User: The target is the aldehyde-activating protein from Myxococcota.

Target sequence: MADHAAPIMLDGACHCGALMIQLHTAREPSALPVRTCGCGFCRKHRPRYTSDPAGHVTITAREEASLSRYRFGLRLADFLICRSCGVFVAAFEPGEPGRAVLNLEVLARAAELTGIPTQFTEYDAEDVGTRTARRARAWTPATLRIS

Starting nanobody, numbered sequentially: QVQLQESGGGLVQAGGSLRLSCAASERSISSYIVGWFRQGPGKEREFAAAIDPDGDSTYYADSVKGRFTISRDNDKNTVYLQMNSLKPDDTAVYYCAAGLGMRFLRTGKERYVDYWGQGTQVTVSS

All structures and effects on binding here come from computation, not from experiment.

What do p.Ser28Thr in CDR1 and p.Asp114Gln in CDR3 do together?

Expert: The variant ranks higher and becomes the reference. Neither serine nor threonine at 28 makes a lasting target contact. Asp114 forms a salt bridge with target Arg62, whereas Gln114 hydrogen-bonds to target Asp11 and rests against Met20. A neutral amide may suit the acidic Asp11 better, though neither substitution is tested alone.

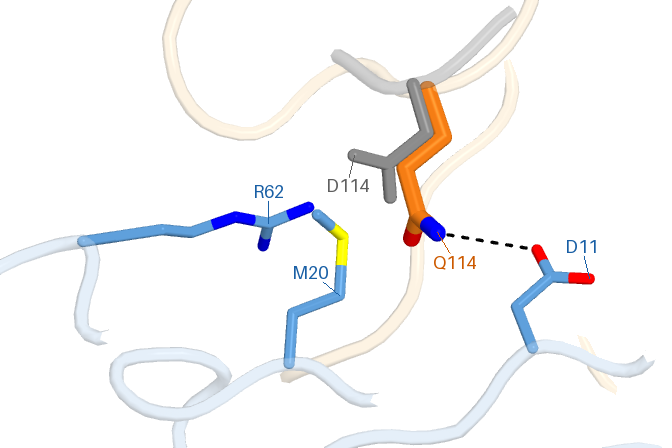
Position 114 in p.Asp114Gln near target Asp11, Met20 and Arg62, with the old side chain gray, the new one orange and target residues blue. Only one of the repeated predictions is pictured each time, with dashes for its possible hydrogen bonds; the discussion ignores those that don't recur across predictions.

User: What about p.Arg103Asp in CDR3?

Expert: Computed binding goes down. Aspartate keeps the backbone hydrogen bond and packing with target Cys16, but loses arginine's salt bridge to Glu63 and hydrogen bond to Ser84. Binder Tyr112 also lets go of Glu63. A negative charge is probably unwelcome near that glutamate.

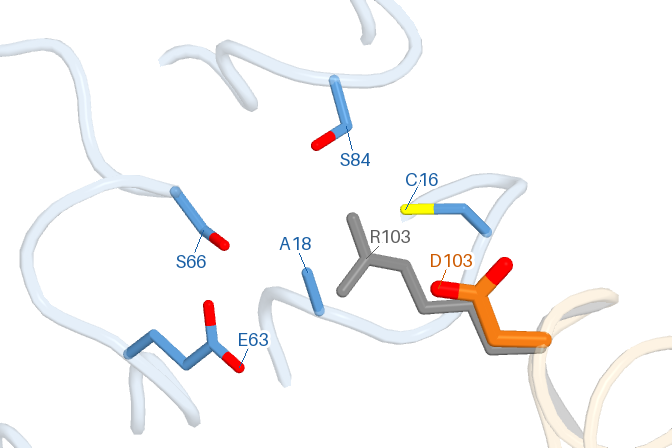
The p.Arg103Asp substitution with target Cys16, Glu63 and Ser84.

User: And p.Tyr112Leu, in the same loop?

Expert: It is a poorer predicted binder. Leucine still leans on target Arg62 but cannot make tyrosine's hydrogen bond to Glu63. The missing hydroxyl, the missing ring or both could be responsible.

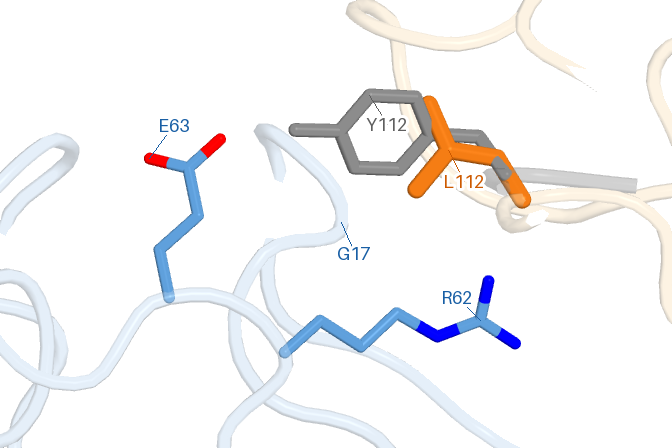
The p.Tyr112Leu substitution beside target Gly17, Arg62 and Glu63.

User: How does p.Tyr32Lys in CDR1 fare?

Expert: It ranks far lower, and no reliable binding pose emerges. Tyr32 hydrogen-bonds to target Asp11 and lies against both Asp11 and Ala108. Lysine could in principle pair with the aspartate, but a flexible, charged chain probably cannot replace the ring's packing.

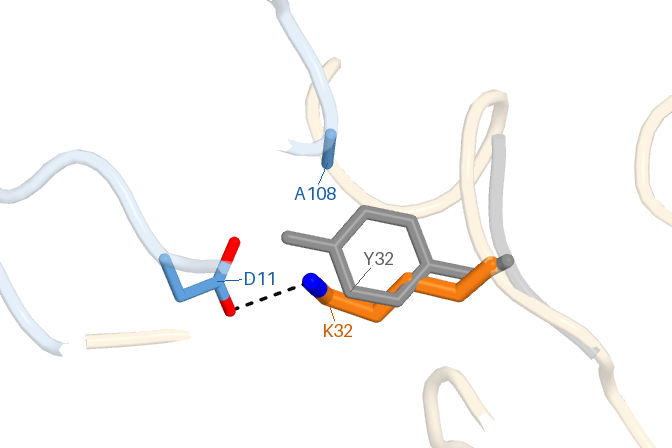
The p.Tyr32Lys substitution with target Asp11 and Ala108.

User: What happens with p.Tyr112Phe and p.Tyr115Ile, both in CDR3?

Expert: Computed binding goes up, making this the reference. The ring at 112 leaves target Arg62 and Glu63 to settle against Gly17 and Met20, a plausible home for a nonpolar group. Ile115 only grazes target Asp11, which Tyr115 contacts and hydrogen-bonds.

Elsewhere, binder Glu26 gains a salt bridge to target Arg109, and binder Arg111 engages target Arg62 more closely. Binder Ser31 releases target Ala108, and binder Gln114 loses its bond to Asp11. This variant alone cannot show which substitution helps.

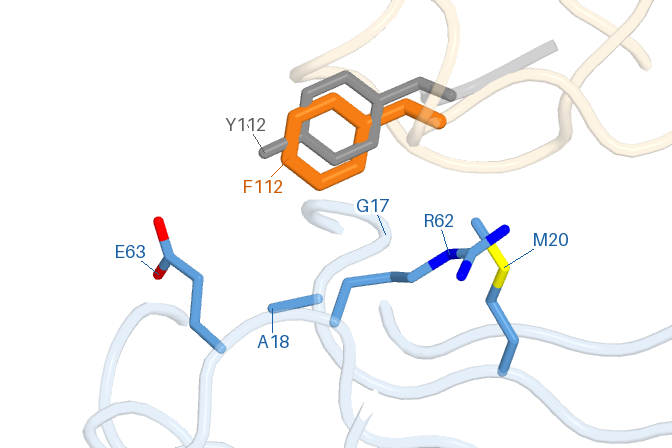
The p.Tyr112Phe substitution among target Gly17, Met20, Arg62 and Glu63.

User: What of p.Leu100Arg with p.Phe112Leu, again in CDR3?

Expert: This is a much poorer predicted binder, and its placement on the target is uncertain. In the reference, Leu100 nestles against target Asp11, Gly12, Ala13 and Ala108, while Phe112 covers Gly17 and Met20. Putting a charge among those small residues or removing the ring could each be disruptive.

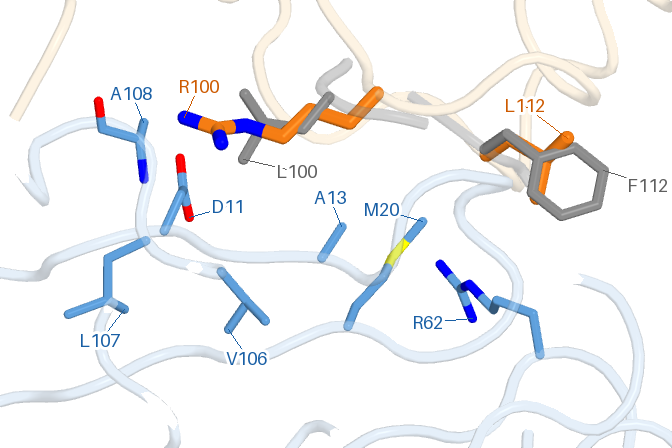
The p.Leu100Arg and p.Phe112Leu substitutions overlaid on the reference pose, near target Asp11, Ala13, Met20, Arg62 and Ala108.

User: And p.Leu100Ser with p.Arg111Lys in that loop?

Expert: Computed binding falls sharply, again without a dependable pose. Serine is probably too small and polar to cover leucine's patch. Arg111 lies along target Arg62 and hydrogen-bonds to the backbone there and at Ser147, an arrangement that lysine may not reproduce despite sharing its charge. The effects cannot be separated.

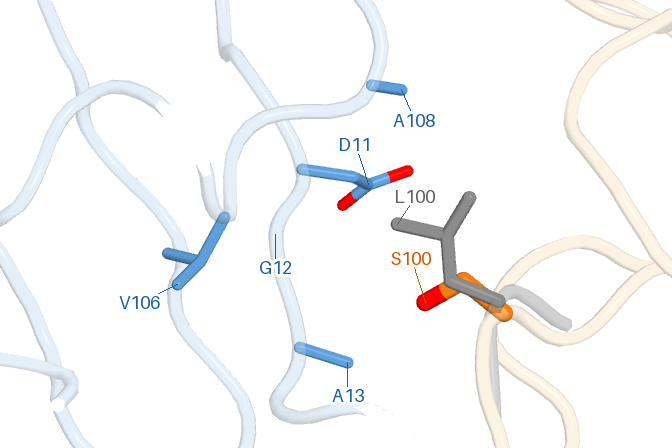
The p.Leu100Ser substitution overlaid on the reference pose, with target Asp11, Gly12, Ala13 and Ala108.

User: What does p.Phe112Leu do alone?

Expert: The variant ranks far lower. Leucine scarcely reaches target Gly17 and Met20, and binder Met102 loses its backbone hydrogen bond to target Cys16. Since leucine also falls short of tyrosine here, the site seems to need a broad ring. This loss also means that the earlier pairing cannot establish any harm from Arg100.

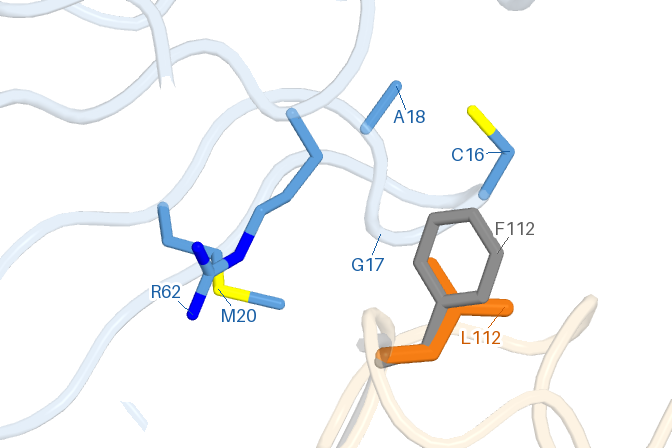
The p.Phe112Leu substitution near target Cys16, Gly17, Met20 and Arg62.

User: How about p.Tyr32His in CDR1 with p.Met102Phe in CDR3?

Expert: Together they give a much poorer predicted binder. His32 retains the hydrogen bond to target Asp11 but not the packing on Ala108. Phe102 keeps methionine's contact and backbone bond with target His15 but loses the backbone bond to Cys16. Binder Glu26 parts from target Arg109, and binder Arg111 shifts from target Arg62 toward Glu63. Either the smaller ring at 32 or the bulkier residue at 102 could unsettle the loops.

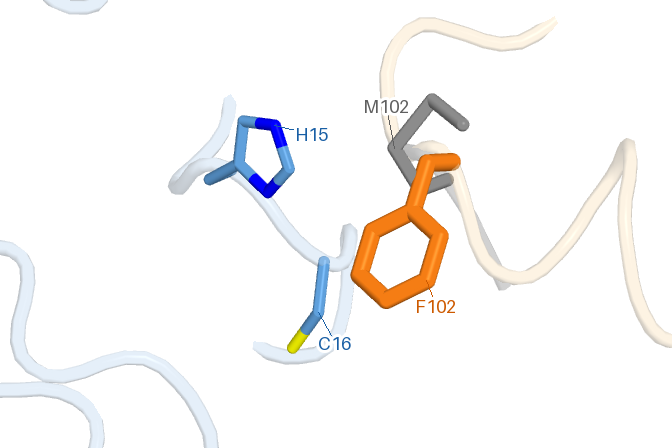
The p.Met102Phe substitution with target His15 and Cys16.

User: What comes of p.Thr28His in CDR1 with p.Leu100Gln in CDR3?

Expert: Computed binding drops steeply. His28 touches target Arg109, as Thr28 does in this reference. Gln100 stays against target Gly12, Ala13 and Ala108 and adds hydrogen bonds to the backbone of Gly12 and Val106, but loses contact with Asp11. Binder Gln114 loses its own bond to Gly12, and binder Glu26 its salt bridge. The new bonds may not repay burying a polar amide, although His28 could contribute too.

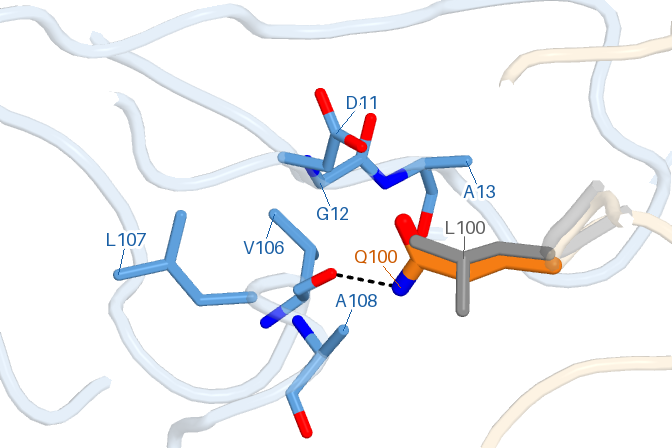
The p.Leu100Gln substitution among target Asp11, Gly12, Ala13, Val106 and Ala108.

User: What about p.Phe112Tyr?

Expert: It ranks higher and is the new reference. Tyrosine gives up target Gly17 but keeps Met20, adds packing against Arg62 and Glu63, and hydrogen-bonds to Glu63. The salt bridge to that glutamate passes from binder Arg103 to Arg111. The hydroxyl seems to supply a polar anchor while the ring preserves the packing.

This design differs from the first variant only by p.Tyr115Ile, so that substitution is favorable in its own right, though its slight contact does not explain why.

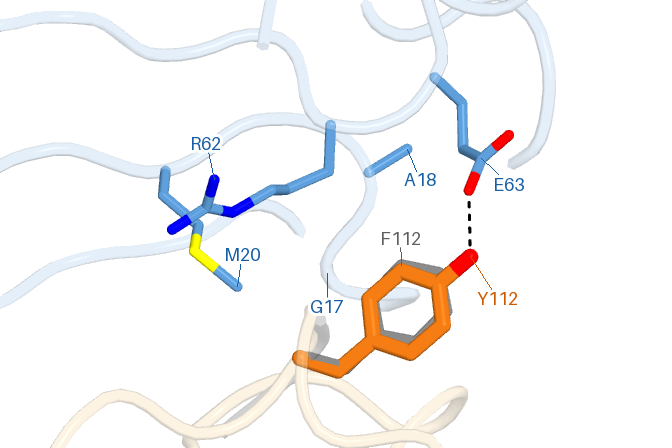
The p.Phe112Tyr substitution with target Gly17, Met20, Arg62 and Glu63.

User: How do p.Arg111Ser and p.Gln114Leu in CDR3 compare?

Expert: The pair ranks far below the reference. Ser111 keeps the backbone bond to target Arg62 but loses the salt bridge to Glu63, which returns to binder Arg103. Leu114 touches target Asp11 and Met20 but lacks glutamine's hydrogen bond to the Gly12 backbone. Binder Tyr112 also loses its Met20 contact and Glu63 bond, suggesting that these neighbors help position its ring.

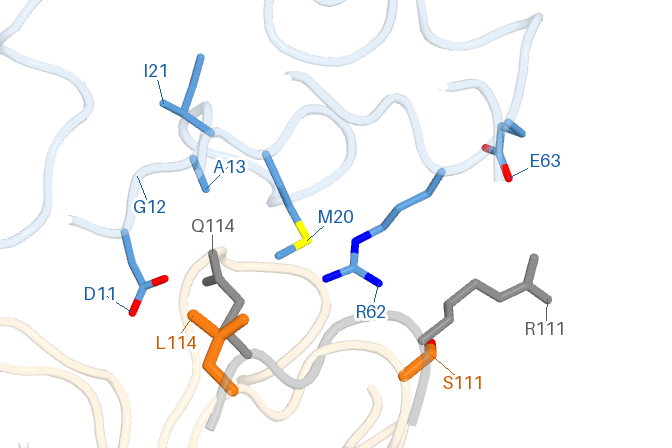
The p.Gln114Leu and p.Arg111Ser substitutions near target Asp11, Gly12, Met20, Arg62 and Glu63.

User: And p.Leu100Ile with p.Arg103Lys?

Expert: Computed binding goes down. Ile100 touches the same target residues as leucine. Lys103 keeps the Cys16 contacts, loses the hydrogen bond to target Ser84 and takes over the Glu63 salt bridge from binder Arg111. Binder Tyr112 slides from target Arg62 toward Gly17. Isoleucine's different branching or the rearranged polar contacts might account for the loss.

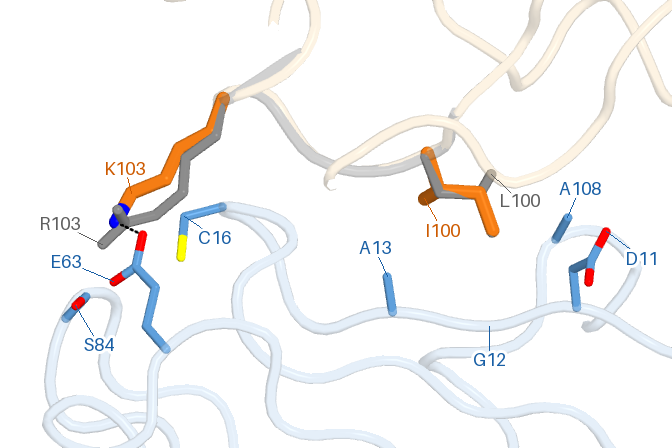
The p.Leu100Ile and p.Arg103Lys substitutions with target Ala13, Cys16, Glu63, Ser84 and Ala108.

User: What happens when p.Ser31Tyr in CDR1 joins p.Arg103Asp?

Expert: The result is a far poorer predicted binder. Tyr31 exchanges serine's hydrogen bond to the target's Ala108 backbone for packing on Ala108 and Arg109 and a bond to Glu112. Asp103 again holds Cys16 but loses Ser84. Binder Glu26 loses its salt bridge, Leu100 its contact with target Ala13, and Met102 its bond to Cys16. Asp103 is unfavorable alone in an earlier reference, so Tyr31's share is unclear.

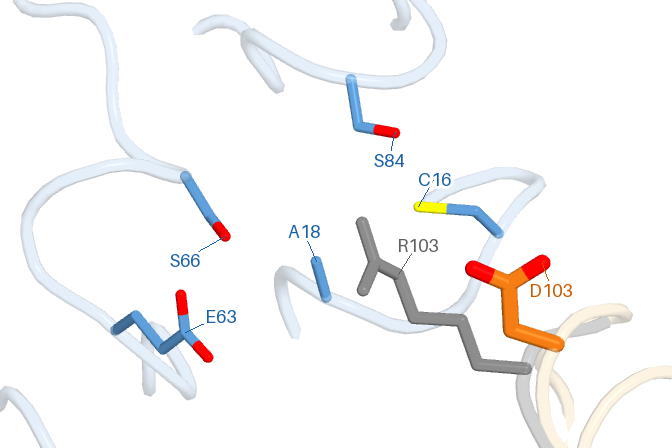
The p.Arg103Asp substitution near target Cys16, Glu63 and Ser84.

User: What about p.Tyr32His with p.Arg111Gln?

Expert: This variant ranks much lower. His32 again bonds to target Asp11 without reaching Ala108. Gln111 preserves the backbone bond to target Arg62, but being neutral, it leaves the Glu63 salt bridge to binder Arg103. Both the lost packing and the lost charge are plausible causes.

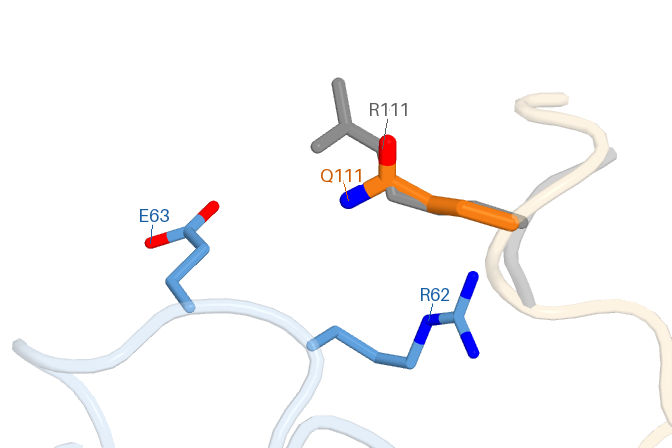
The p.Arg111Gln substitution beside target Arg62 and Glu63.

User: And p.Glu26Gln in CDR1 with p.Gln114Ala in CDR3?

Expert: Computed binding goes down a long way. Gln26 makes a hydrogen bond to target Arg109 in place of a salt bridge. Ala114 merely brushes target Asp11, giving up the Gly12 bond and Met20 contact. Binder Tyr112 leaves Met20 too, and the Glu63 salt bridge moves from binder Arg111 to Arg103. As with Leu114, losing glutamine may loosen this part of the loop, but the substitutions are not tested separately.

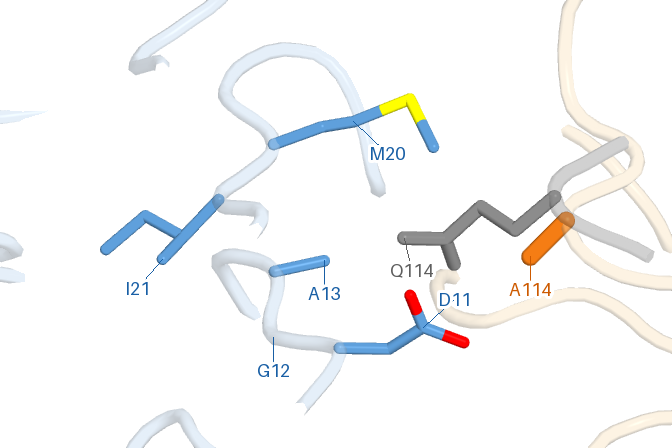
The p.Gln114Ala substitution with target Asp11, Gly12 and Met20.

User: Which design is best overall, and what does this target want?

Expert: The best carries p.Ser28Thr, p.Asp114Gln and p.Tyr115Ile. It ranks far above the start, and its interface is predicted with confidence.

Final sequence: QVQLQESGGGLVQAGGSLRLSCAASERTISSYIVGWFRQGPGKEREFAAAIDPDGDSTYYADSVKGRFTISRDNDKNTVYLQMNSLKPDDTAVYYCAAGLGMRFLRTGKERYVQIWGQGTQVTVSS

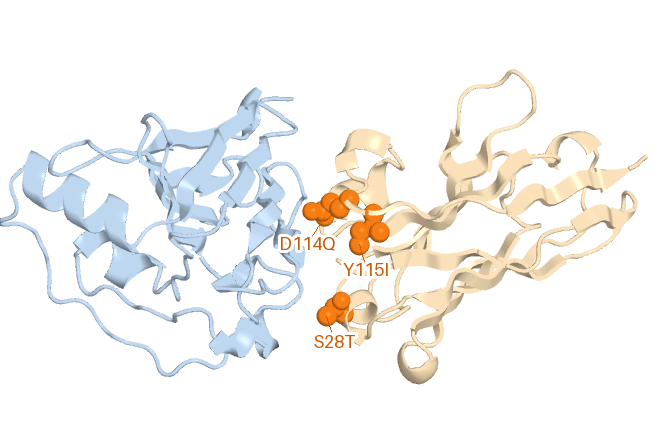
The final complex, with the target pale blue, the binder pale orange and side chains that differ from the start as orange spheres.

In CDR1, the predictions favor Tyr32, which both hydrogen-bonds to target Asp11 and packs against Ala108. The best design also has a small Ser31 bonding to the Ala108 backbone, and an acidic Glu26 and Thr28 at target Arg109.

In CDR3, they favor nonpolar Leu100 over target Gly12, Ala13 and Ala108, with Met102 and Arg103 making backbone bonds along His15 and Cys16. Arginines at 103 and 111 suit the region around target Glu63. Position 112 wants an aromatic ring, preferably tyrosine, spanning target Met20, Arg62 and Glu63. Gln114 offers an amide to the target's Gly12 backbone, and isoleucine is preferred to tyrosine at 115.

The clearest things to avoid are lysine at 32, aspartate at 103 and leucine at 112. The predictions also disfavor histidine at 32, polar residues at 100, and replacing Arg111 or Gln114, although that evidence comes only from paired substitutions.